Substitutions in a minibinder against an IrrE N-terminal-like domain

The target is an IrrE N-terminal-like domain-containing protein from Bacillota.

Target sequence: MNQLAIRKSNLMKKRYFIDSFPIPLWQIEQAIIDQGFDIIISAKLCKSCVIKNRIFLPNTYDSISRVLLAHELGHILCHNCDIHRLDKVTRDQFESQADAFSVFFLIPIRRFKIDSKIYNSYELSELYGVPVEFIDSCVKKHLAN

Starting binder sequence: MNNARRKYLKFVLKEARKGKDREEVWDLFLKKYGGEFSPEEIAVAQDFDIEHFSEIAKFLARQ

Folding the sequences together gives this model.
């Protein structure tokens, strides 16, 4: 259970009046900017990374960017530290916590409980504006009913 | 998403809070930063501006 990630997700949704899905990218970006971080796009990257107060993202699809930004926002809100200086067990825990934040932030939990009985993973992916891989691995891992 | 569109979002969040309208904000952005980006990047930022400015301004007014 990732109680801190759930609390931070609910706080951010309330603070930014997020009540529809897919969450617009600019709202996630605005939340990150309000935390004192800058966002920079680099065509040379294949994954995100953070250096000081800068988040570097690949140039990619909106659905992937939504997850990457939410994951980094999870790190900012749940544990503000340099994860490269942590032992492997603690790094894995903090990554899982950031993943949990991204799930609870990007996915409308009550709606997902209904929608997952009706729609396949590709339909859910389109509905919530996230990659199908996010639905199949990350969302189902953290929202198992 | 590209760096011009990202830079424009930061600019809109700052300048629209001051009560400027969309055209004024866009013209100031081009004057200040237009030379830093390719025409293709500017076009993406312009599409973002047209599509999202009013919902961003609405959000800022609720603050």
């Amino acid at each position: 259970m990732n109680q801190l990630a759930i609390r931070k997700s609910n706080l951010m949704k309330k603070r930014y009046f997020i009540d529809s899905f897919p969450i617009p990218l600019w709202q996630i970006e605005q939340a990150i900017i309000d935390q004192g971080f800058d966002i920079i796009i680099s065509a040379k990257l294949c994954k995100s990374c953070v250096i000081k107060n800068r988040i570097f993202l690949p140039n990619t699809y909106d659905s992937i960017s939504r997850v990457l930004l939410a994951h980094e926002l999870g790190h900012i809100l749940c544990h503000n530290c340099d994860i490269h200086r942590l032992d492997k067990v603690t790094r894995d825990q903090f990554e899982s916590q950031a993943d949990a934040f991204s799930v609870f932030f990007l996915i409308p939990i009550r709606r997902f409980k209904i929608d997952s009985k009706i729609y396949n993973s590709y339909e859910l992916s389109e509905l919530y504006g996230v990659p199908v891989e996010f639905i199949d691995s990350c969302v189902k891992k953290h929202l198992a009913n | 998403m590209n760096n011009a569109r990202r830079k424009y979002l930061k600019f809109v969040l700052k300048e629209a809070r001051k009560g400027k309208d969309r055209e004024e904000v866009w013209d100031l952005f081009l004057k200040k930063y237009g030379g830093e980006f390719s025409p293709e990047e500017i076009a993406v930022a312009q599409d973002f501006d047209i599509e999202h400015f009013s919902e961003i301004a609405k959000f800022l007014a609720r603050q």

All structures here, and the effect of every substitution on binding, are computed predictions rather than measurements.

Trial 1. Predicted binding by the Leu13→Gln/Glu55→Leu/Ile56→Thr variant trails that of the starting design. Two hydrophobic side chains, in helices 1 and 3, become polar, and an acid in helix 3 becomes hydrophobic. Neither binder can be placed reliably on the target, so contacts offer no explanation. The starting sequence remains the working design.

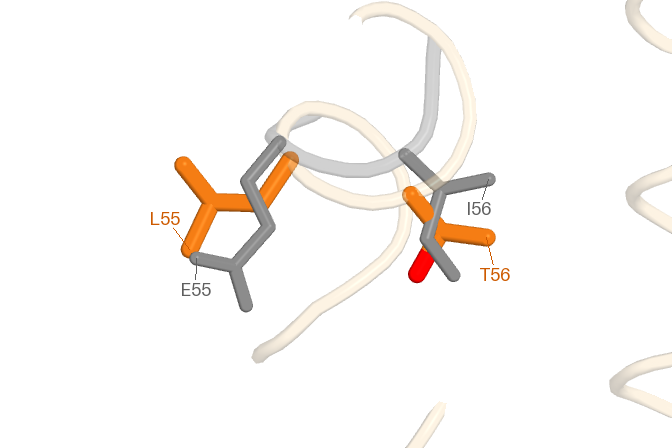
Glu55→Leu/Ile56→Thr with the old binder overlaid on the new pose and no target residue in range; close-ups show old side chains in gray, new ones in orange and target residues in blue. In every panel, a dashed line is a polar contact in that particular model; the text goes by what most predictions agree on, which may be fewer bonds.

Trial 2. Once Arg6→Tyr/Leu9→Ile/Ile56→Leu is in the sequence, affinity is expected to be lower. Helix 1 trades a positive charge for an aromatic ring, and the other two substitutions shift the branch point of an aliphatic side chain. The binding mode stays uncertain, and all three are dropped.

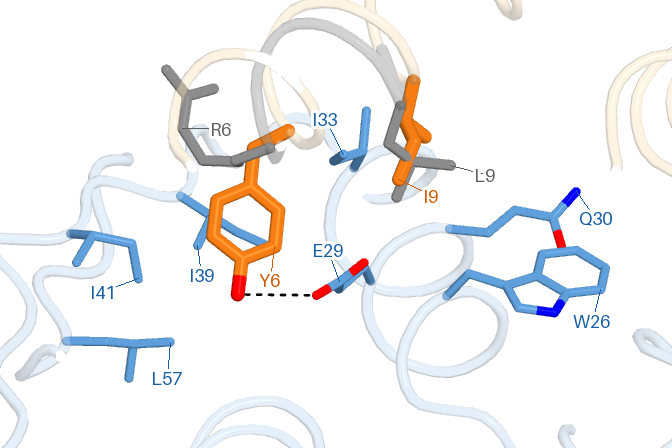
Arg6→Tyr/Leu9→Ile, with target residues including Trp26, Glu29, Ile33 and Ile39.

Trial 3. Modelled affinity after Arg5→Gln stands below that of the working design. The substitution removes a positive charge early in helix 1. That charge may be useful, but without a dependable pose it cannot be tied to a partner on the target. Arg5 stays.

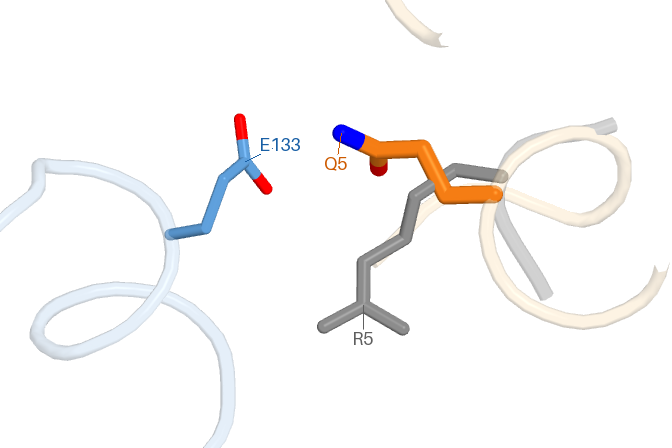
Arg5→Gln and target Glu133, with the old binder overlaid on the new pose.

Trial 4. With Glu55→Gln in place, predicted binding falls. The amide is about the size of the acid it replaces in helix 3, so the main difference is the lost negative charge. The complex is again too uncertain to explain the result, and Glu55 is kept.

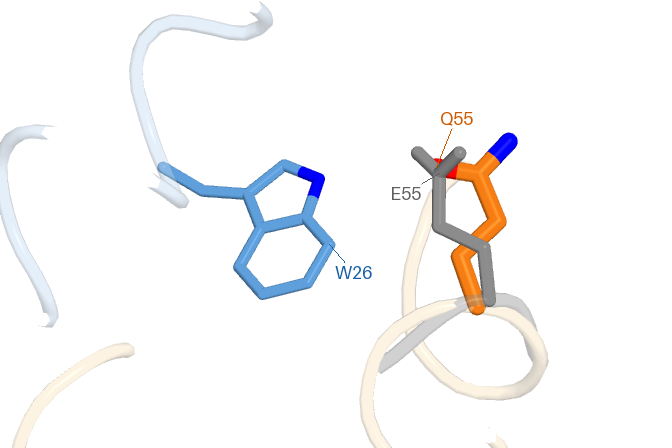
Glu55→Gln, with target Trp26.

Trial 5. The Met1→Val/Lys10→Arg/Glu55→Ile variant is modelled as a looser binder than the working design. It shortens the first side chain, keeps a positive charge in helix 1 and puts a branched hydrophobic residue in helix 3. No reliable interface appears, and the variant is set aside.

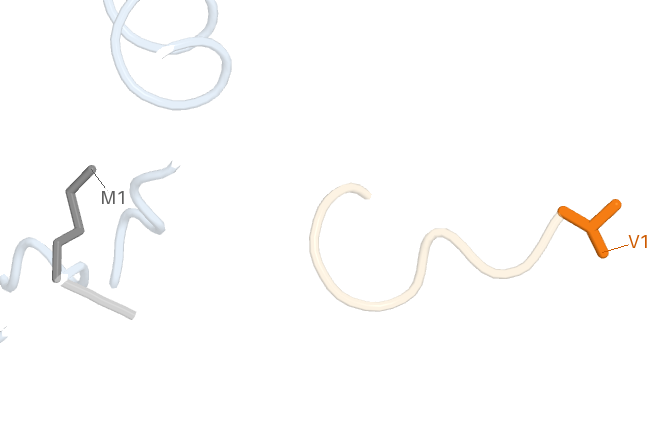
Met1→Val with the old binder overlaid on the new pose and no target residue near enough to draw.

Trial 6. The Asn3→Met/Leu9→Ile/Ile56→Met variant is predicted to bind less avidly than the working design. Flexible methionines replace an amide in helix 1 and a branched side chain in helix 3. Ile9 has now featured in two weaker predictions, but never alone or in a trustworthy pose, so its role is unknown. Nothing is carried forward.

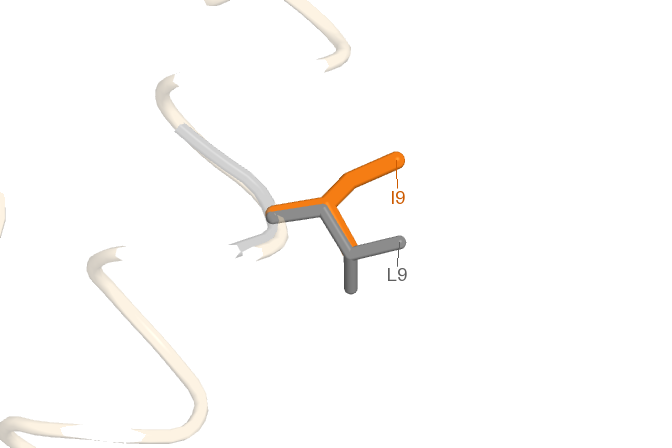
Leu9→Ile with the old binder overlaid on the new pose and no target residue near enough to draw.

Trial 7. Predicted binding by the Asp21→Ser/Pro39→Lys/Phe59→Asn variant far surpasses that of the working design, and the binder now takes up a definite pose. Asn59, in helix 3, hydrogen-bonds to the backbone of target Tyr16 and rests against target Trp26. A small amide can make this bond, whereas a phenyl ring cannot. Ser21 in a loop and Lys39 in helix 3 have no lasting target contacts, though they could affect the binder's fold or charge. Asn59 is the most direct explanation, but it is not tested alone. All three enter the working design.

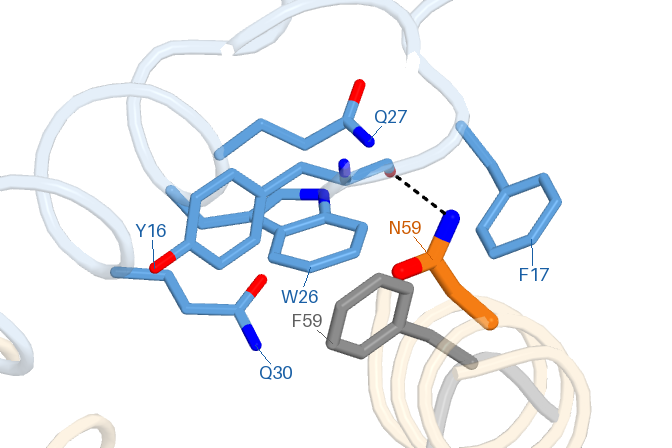
Phe59→Asn, with target Tyr16, Phe17, Trp26, Gln27 and Gln30.

Trial 8. Once Arg6→Asn is in the sequence, predicted affinity is higher. Arg6, in helix 1, forms a salt bridge with target Asp38, packs against target Ile39 and hydrogen-bonds to its backbone. Asn6 retains only the backbone bond, while binder Leu9 gains contact with target Ile33. A neutral residue may let helix 1 settle better against the target, outweighing the lost salt bridge. Asn6 is adopted.

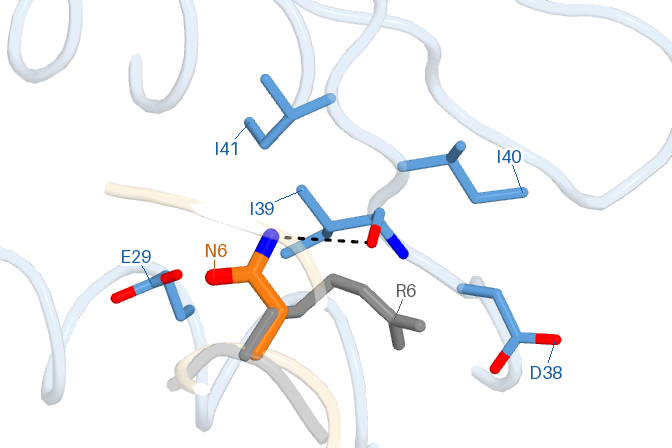
Arg6→Asn, with target Glu29, Asp38, Ile39, Ile40 and Ile41.

Trial 9. Computed affinity after Val12→Ala/Asp49→Ala/His52→Glu stands above that of the working design. In helix 3, His52 only packs against target Trp26, whereas Glu52 both packs and hydrogen-bonds to it, presumably through the indole NH. Binder Glu55 meanwhile loses most of its contact with that ring. Positions 12 and 49 have no stable target contact before or after, though alanine suits their helices. The new bond is a plausible cause but is not isolated, and all three substitutions are carried forward.

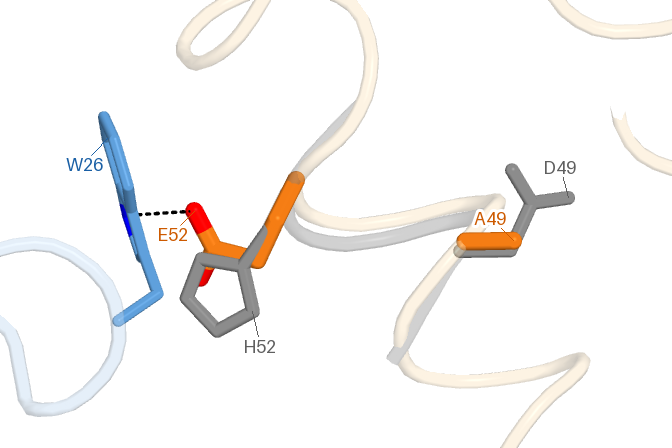
His52→Glu/Asp49→Ala, with target Trp26.

Trial 10. With Asn6→Arg/Glu52→His/Glu55→Asp in place, modelled binding falls. Arg6 recovers its salt bridge to target Asp38 and its packing on target Ile39, but binder Leu9 loses target Ile33. His52 gives up the hydrogen bond to target Trp26, and Asp55, like Glu55, only grazes that ring. The result agrees with trials 8 and 9 without separating the contributions. The working design is unchanged.

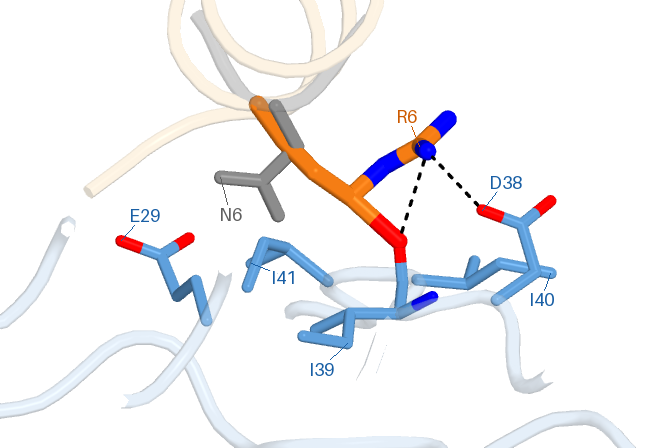
Asn6→Arg, with target Glu29, Asp38, Ile39, Ile40 and Ile41.

Trial 11. The Gln63→Tyr variant is predicted to be a far looser binder than the working design. At the binder's C-terminus, both side chains lie against target Tyr16 and Phe17 and hydrogen-bond to target Gln30, so the contacts do not account for the drop. A rigid ring may fit this spot less well than a slender, flexible amide. Gln63 stays.

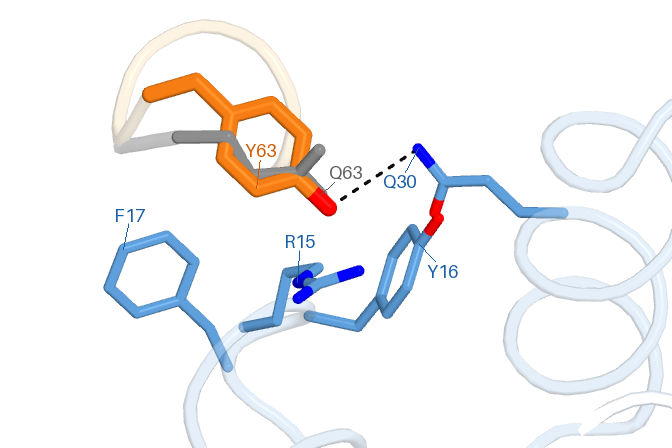
Gln63→Tyr, with target Arg15, Tyr16, Phe17 and Gln30.

Trial 12. The Met1→Tyr/Ile56→Val/Arg62→Asp variant is expected to bind much less avidly than the working design, and its pose becomes uncertain. In the working design, Met1 touches target Ile41, Ile56 packs against target Trp26, and Arg62 lies on target Phe17 while pairing with target Asp19. Asp62 could repel that acid, the smaller Val56 could cover less of the indole, and Tyr1 could be too bulky. Their effects cannot be separated, and none is kept.

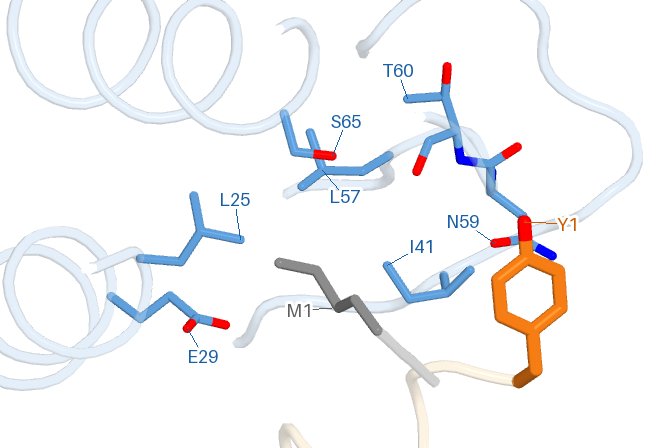
Met1→Tyr overlaid on the earlier design's pose, with target residues including Leu25, Glu29, Ile41 and Leu57.

Trial 13. Predicted binding by the Asn2→Asp/Lys31→Glu/Glu55→Asp variant trails that of the working design by a wide margin, and the defined pose is lost. The old contacts explain little: Asn2 only brushes target Ile41, Glu55 only brushes target Trp26, and Lys31 in helix 2 has no regular partner on the target. Added negative charge may be unfavorable against a site carrying several acids. The variant is dropped.

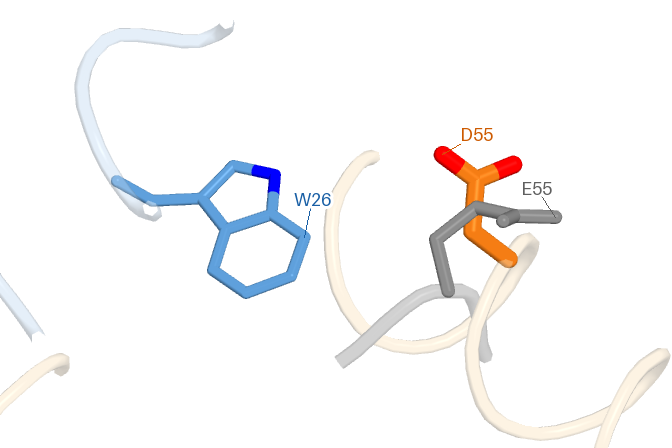
Glu55→Asp overlaid on the earlier design's pose, with target Trp26.

Trial 14. Once Leu13→Phe/Asp27→Glu/Arg62→Lys is in the sequence, predicted affinity is about unchanged. Leu13 in helix 1 touches target Gln30, and the larger Phe13 also reaches target Trp26 and Ile33, although binder Leu9 loses its contact with Ile33. Lys62 still packs on target Phe17 but lacks the salt bridge to target Asp19. Position 27 in helix 2 has no steady target contact either way. Gains and losses may cancel, and the working design stands.

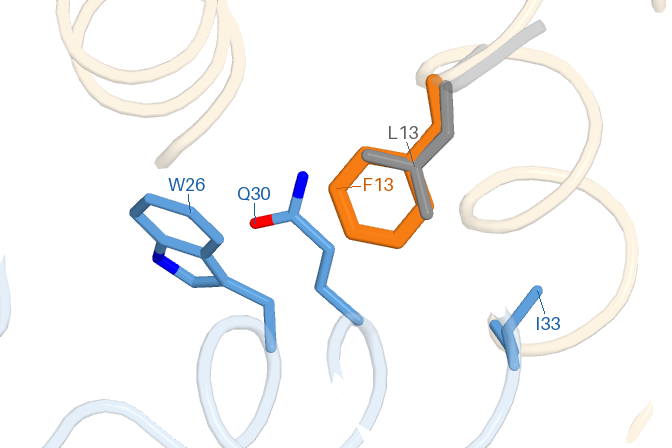
Leu13→Phe, with target Trp26, Gln30 and Ile33.

Trial 15. Modelled affinity after Glu55→Ala/Asn59→Tyr/Leu60→Phe stands far below that of the working design. Tyr59 packs against target Tyr16, Trp26 and Gln30 but lacks the backbone hydrogen bond of Asn59. Ala55 and binder Leu13 gain packing on target Trp26, while Phe60, like Leu60, hardly reaches target Gln30. Binder Arg17 loses its salt bridge to target Asp34, and Gln63 loses its contact with target Tyr16 and its bond to target Gln30. The extra packing apparently cannot replace these polar links, and the substitutions are discarded.

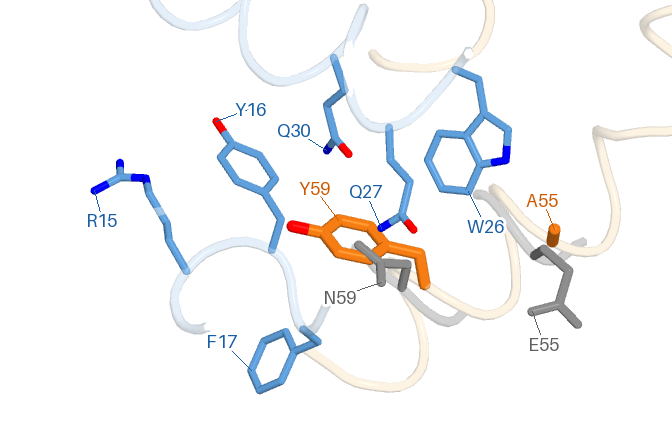
Asn59→Tyr/Glu55→Ala, with target residues including Tyr16, Phe17, Trp26 and Gln30.

Trial 16. With Phe48→Tyr/Glu55→Tyr/Asn59→Ser in place, predicted binding falls sharply and the pose is no longer reliable. All three helix 3 positions lie by target Trp26, which Phe48 and Asn59 pack against and Glu55 skims. Serine may be too short to reach the backbone of target Tyr16, and the tyrosines may crowd the indole. With the aromatic residues seen earlier at position 59, this suggests a need for both the right length and polarity, though no variant isolates that. None is retained.

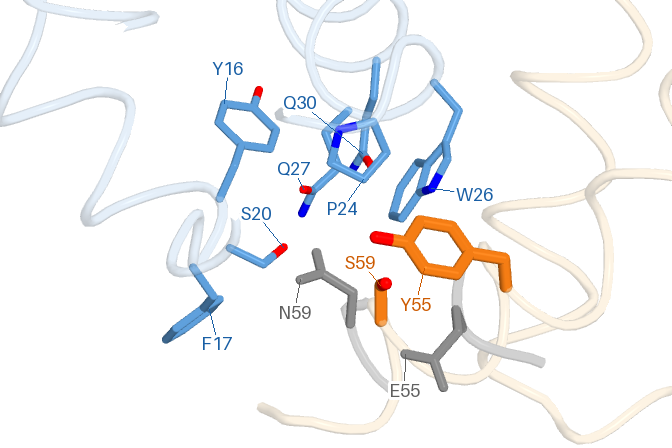
Asn59→Ser/Glu55→Tyr, with target residues including Tyr16, Pro24, Trp26 and Gln27.

Trial 17. The Asn3→Arg/Phe48→Leu/Leu60→His variant is modelled as a much looser binder than the working design, with no dependable placement. Asn3 in helix 1 packs on target Ile41 and hydrogen-bonds to its backbone, a geometry the longer arginine may not reproduce. Leu48 removes an aromatic ring from beside target Trp26, and His60 replaces a leucine only marginally in contact with target Gln30. Both helices may be affected, and the working design stays.

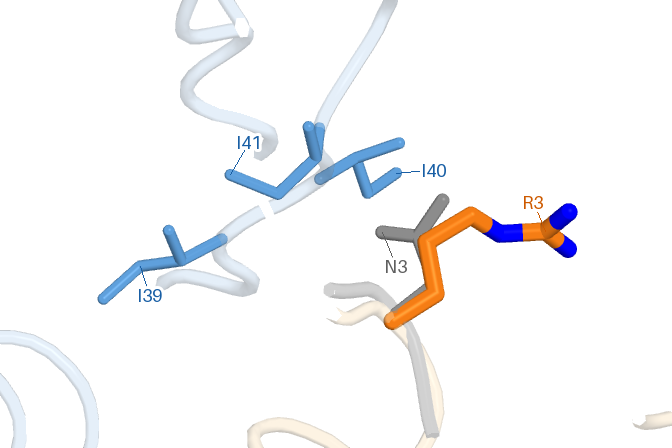
Asn3→Arg overlaid on the earlier design's pose, with target Ile39, Ile40 and Ile41.

Trial 18. The Asn2→Gln/Arg5→Tyr/Gln63→Met variant is expected to bind far less avidly than the working design, and it too lacks a settled pose. Tyr5 cannot replace the salt bridge from Arg5 to target Glu29. Met63 might still pack on target Tyr16 and Phe17 but lacks the amide suited to bonding with target Gln30. Asn2 has only a glancing contact with target Ile41, so the other two changes are likelier causes. All are dropped.

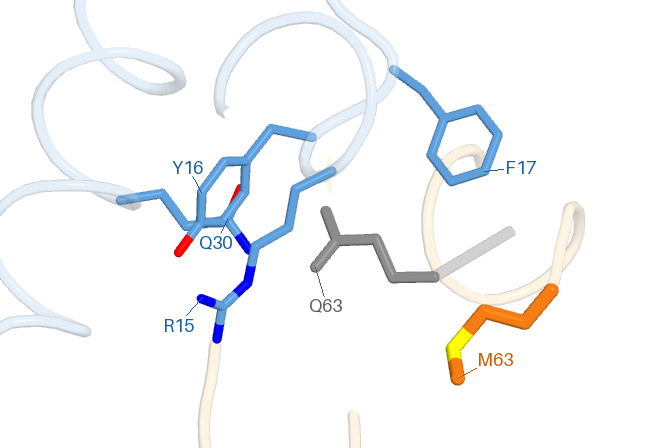
Gln63→Met overlaid on the earlier design's pose, with target Arg15, Tyr16, Phe17 and Gln30.

Trial 19. Predicted binding by the Asn6→Met variant resembles that of the working design. Met6 gives up the hydrogen bond to the backbone of target Ile39 and instead packs against target Glu29, Ile39 and Ile41. Packing seems able to substitute for the bond here. Since methionine is also long, arginine's drawback may lie in its charged tip rather than its length. Asn6 is retained.

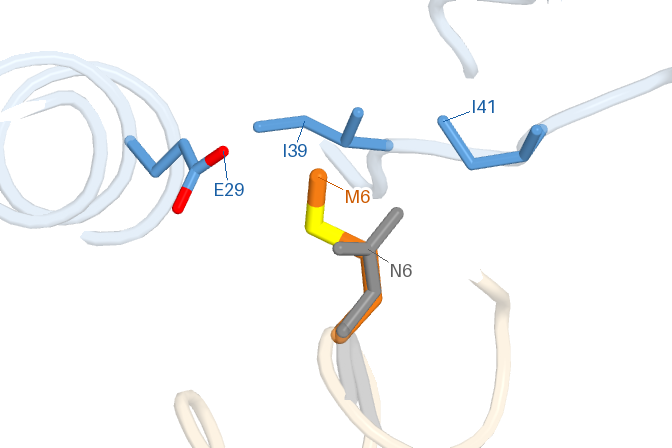
Asn6→Met, with target Glu29, Ile39 and Ile41.

The best design overall is the one from trial 9, which differs from the start by Arg6→Asn/Val12→Ala/Asp21→Ser/Pro39→Lys/Asp49→Ala/His52→Glu/Phe59→Asn. It has a confidently modelled interface and is predicted to bind far better than the starting design.

Final binder sequence: MNNARNKYLKFALKEARKGKSREEVWDLFLKKYGGEFSKEEIAVAQDFAIEEFSEIAKNLARQ

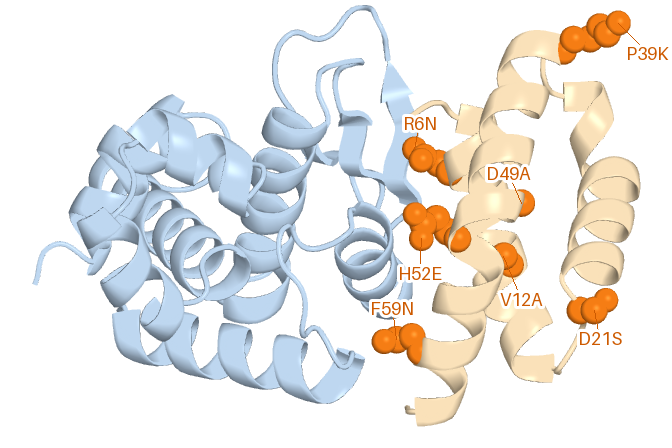
The final complex, with the target in pale blue, the binder in pale orange and side chains that differ from the start as orange spheres.

The predictions favor a binder that surrounds target Trp26 with both hydrophobic and polar side chains. Binder Leu9, Phe48 and Ile56 pack against the ring, Glu52 hydrogen-bonds to it, and Asn59 touches it while bonding to the backbone of target Tyr16. At the C-terminus, the favored residues combine packing with a polar tip: Arg62 for target Phe17 and Asp19, and Gln63 for target Tyr16, Phe17 and Gln30.

Along helix 1, the predictions favor small amides at positions 3 and 6 to meet the backbone of target Ile41 and Ile39, with methionine doing about as well at 6. Binder Met1, Leu9 and Leu13 pack on target Ile41, Ile33 and Gln30, respectively. Positive side chains at 5, 10 and 17 pair with target Glu29, Asp38 and Asp34. Many of these preferences rest on modelled contacts or grouped substitutions rather than on single changes.

The clearest things to avoid, each tested alone, are arginine at 6 and tyrosine at 63. Grouped substitutions also argue against aromatic residues or serine at 59, an acid at 62, added negative charge at 2 and 31, and replacing Phe48. An extra salt bridge or more packing does not by itself improve predicted binding to this target.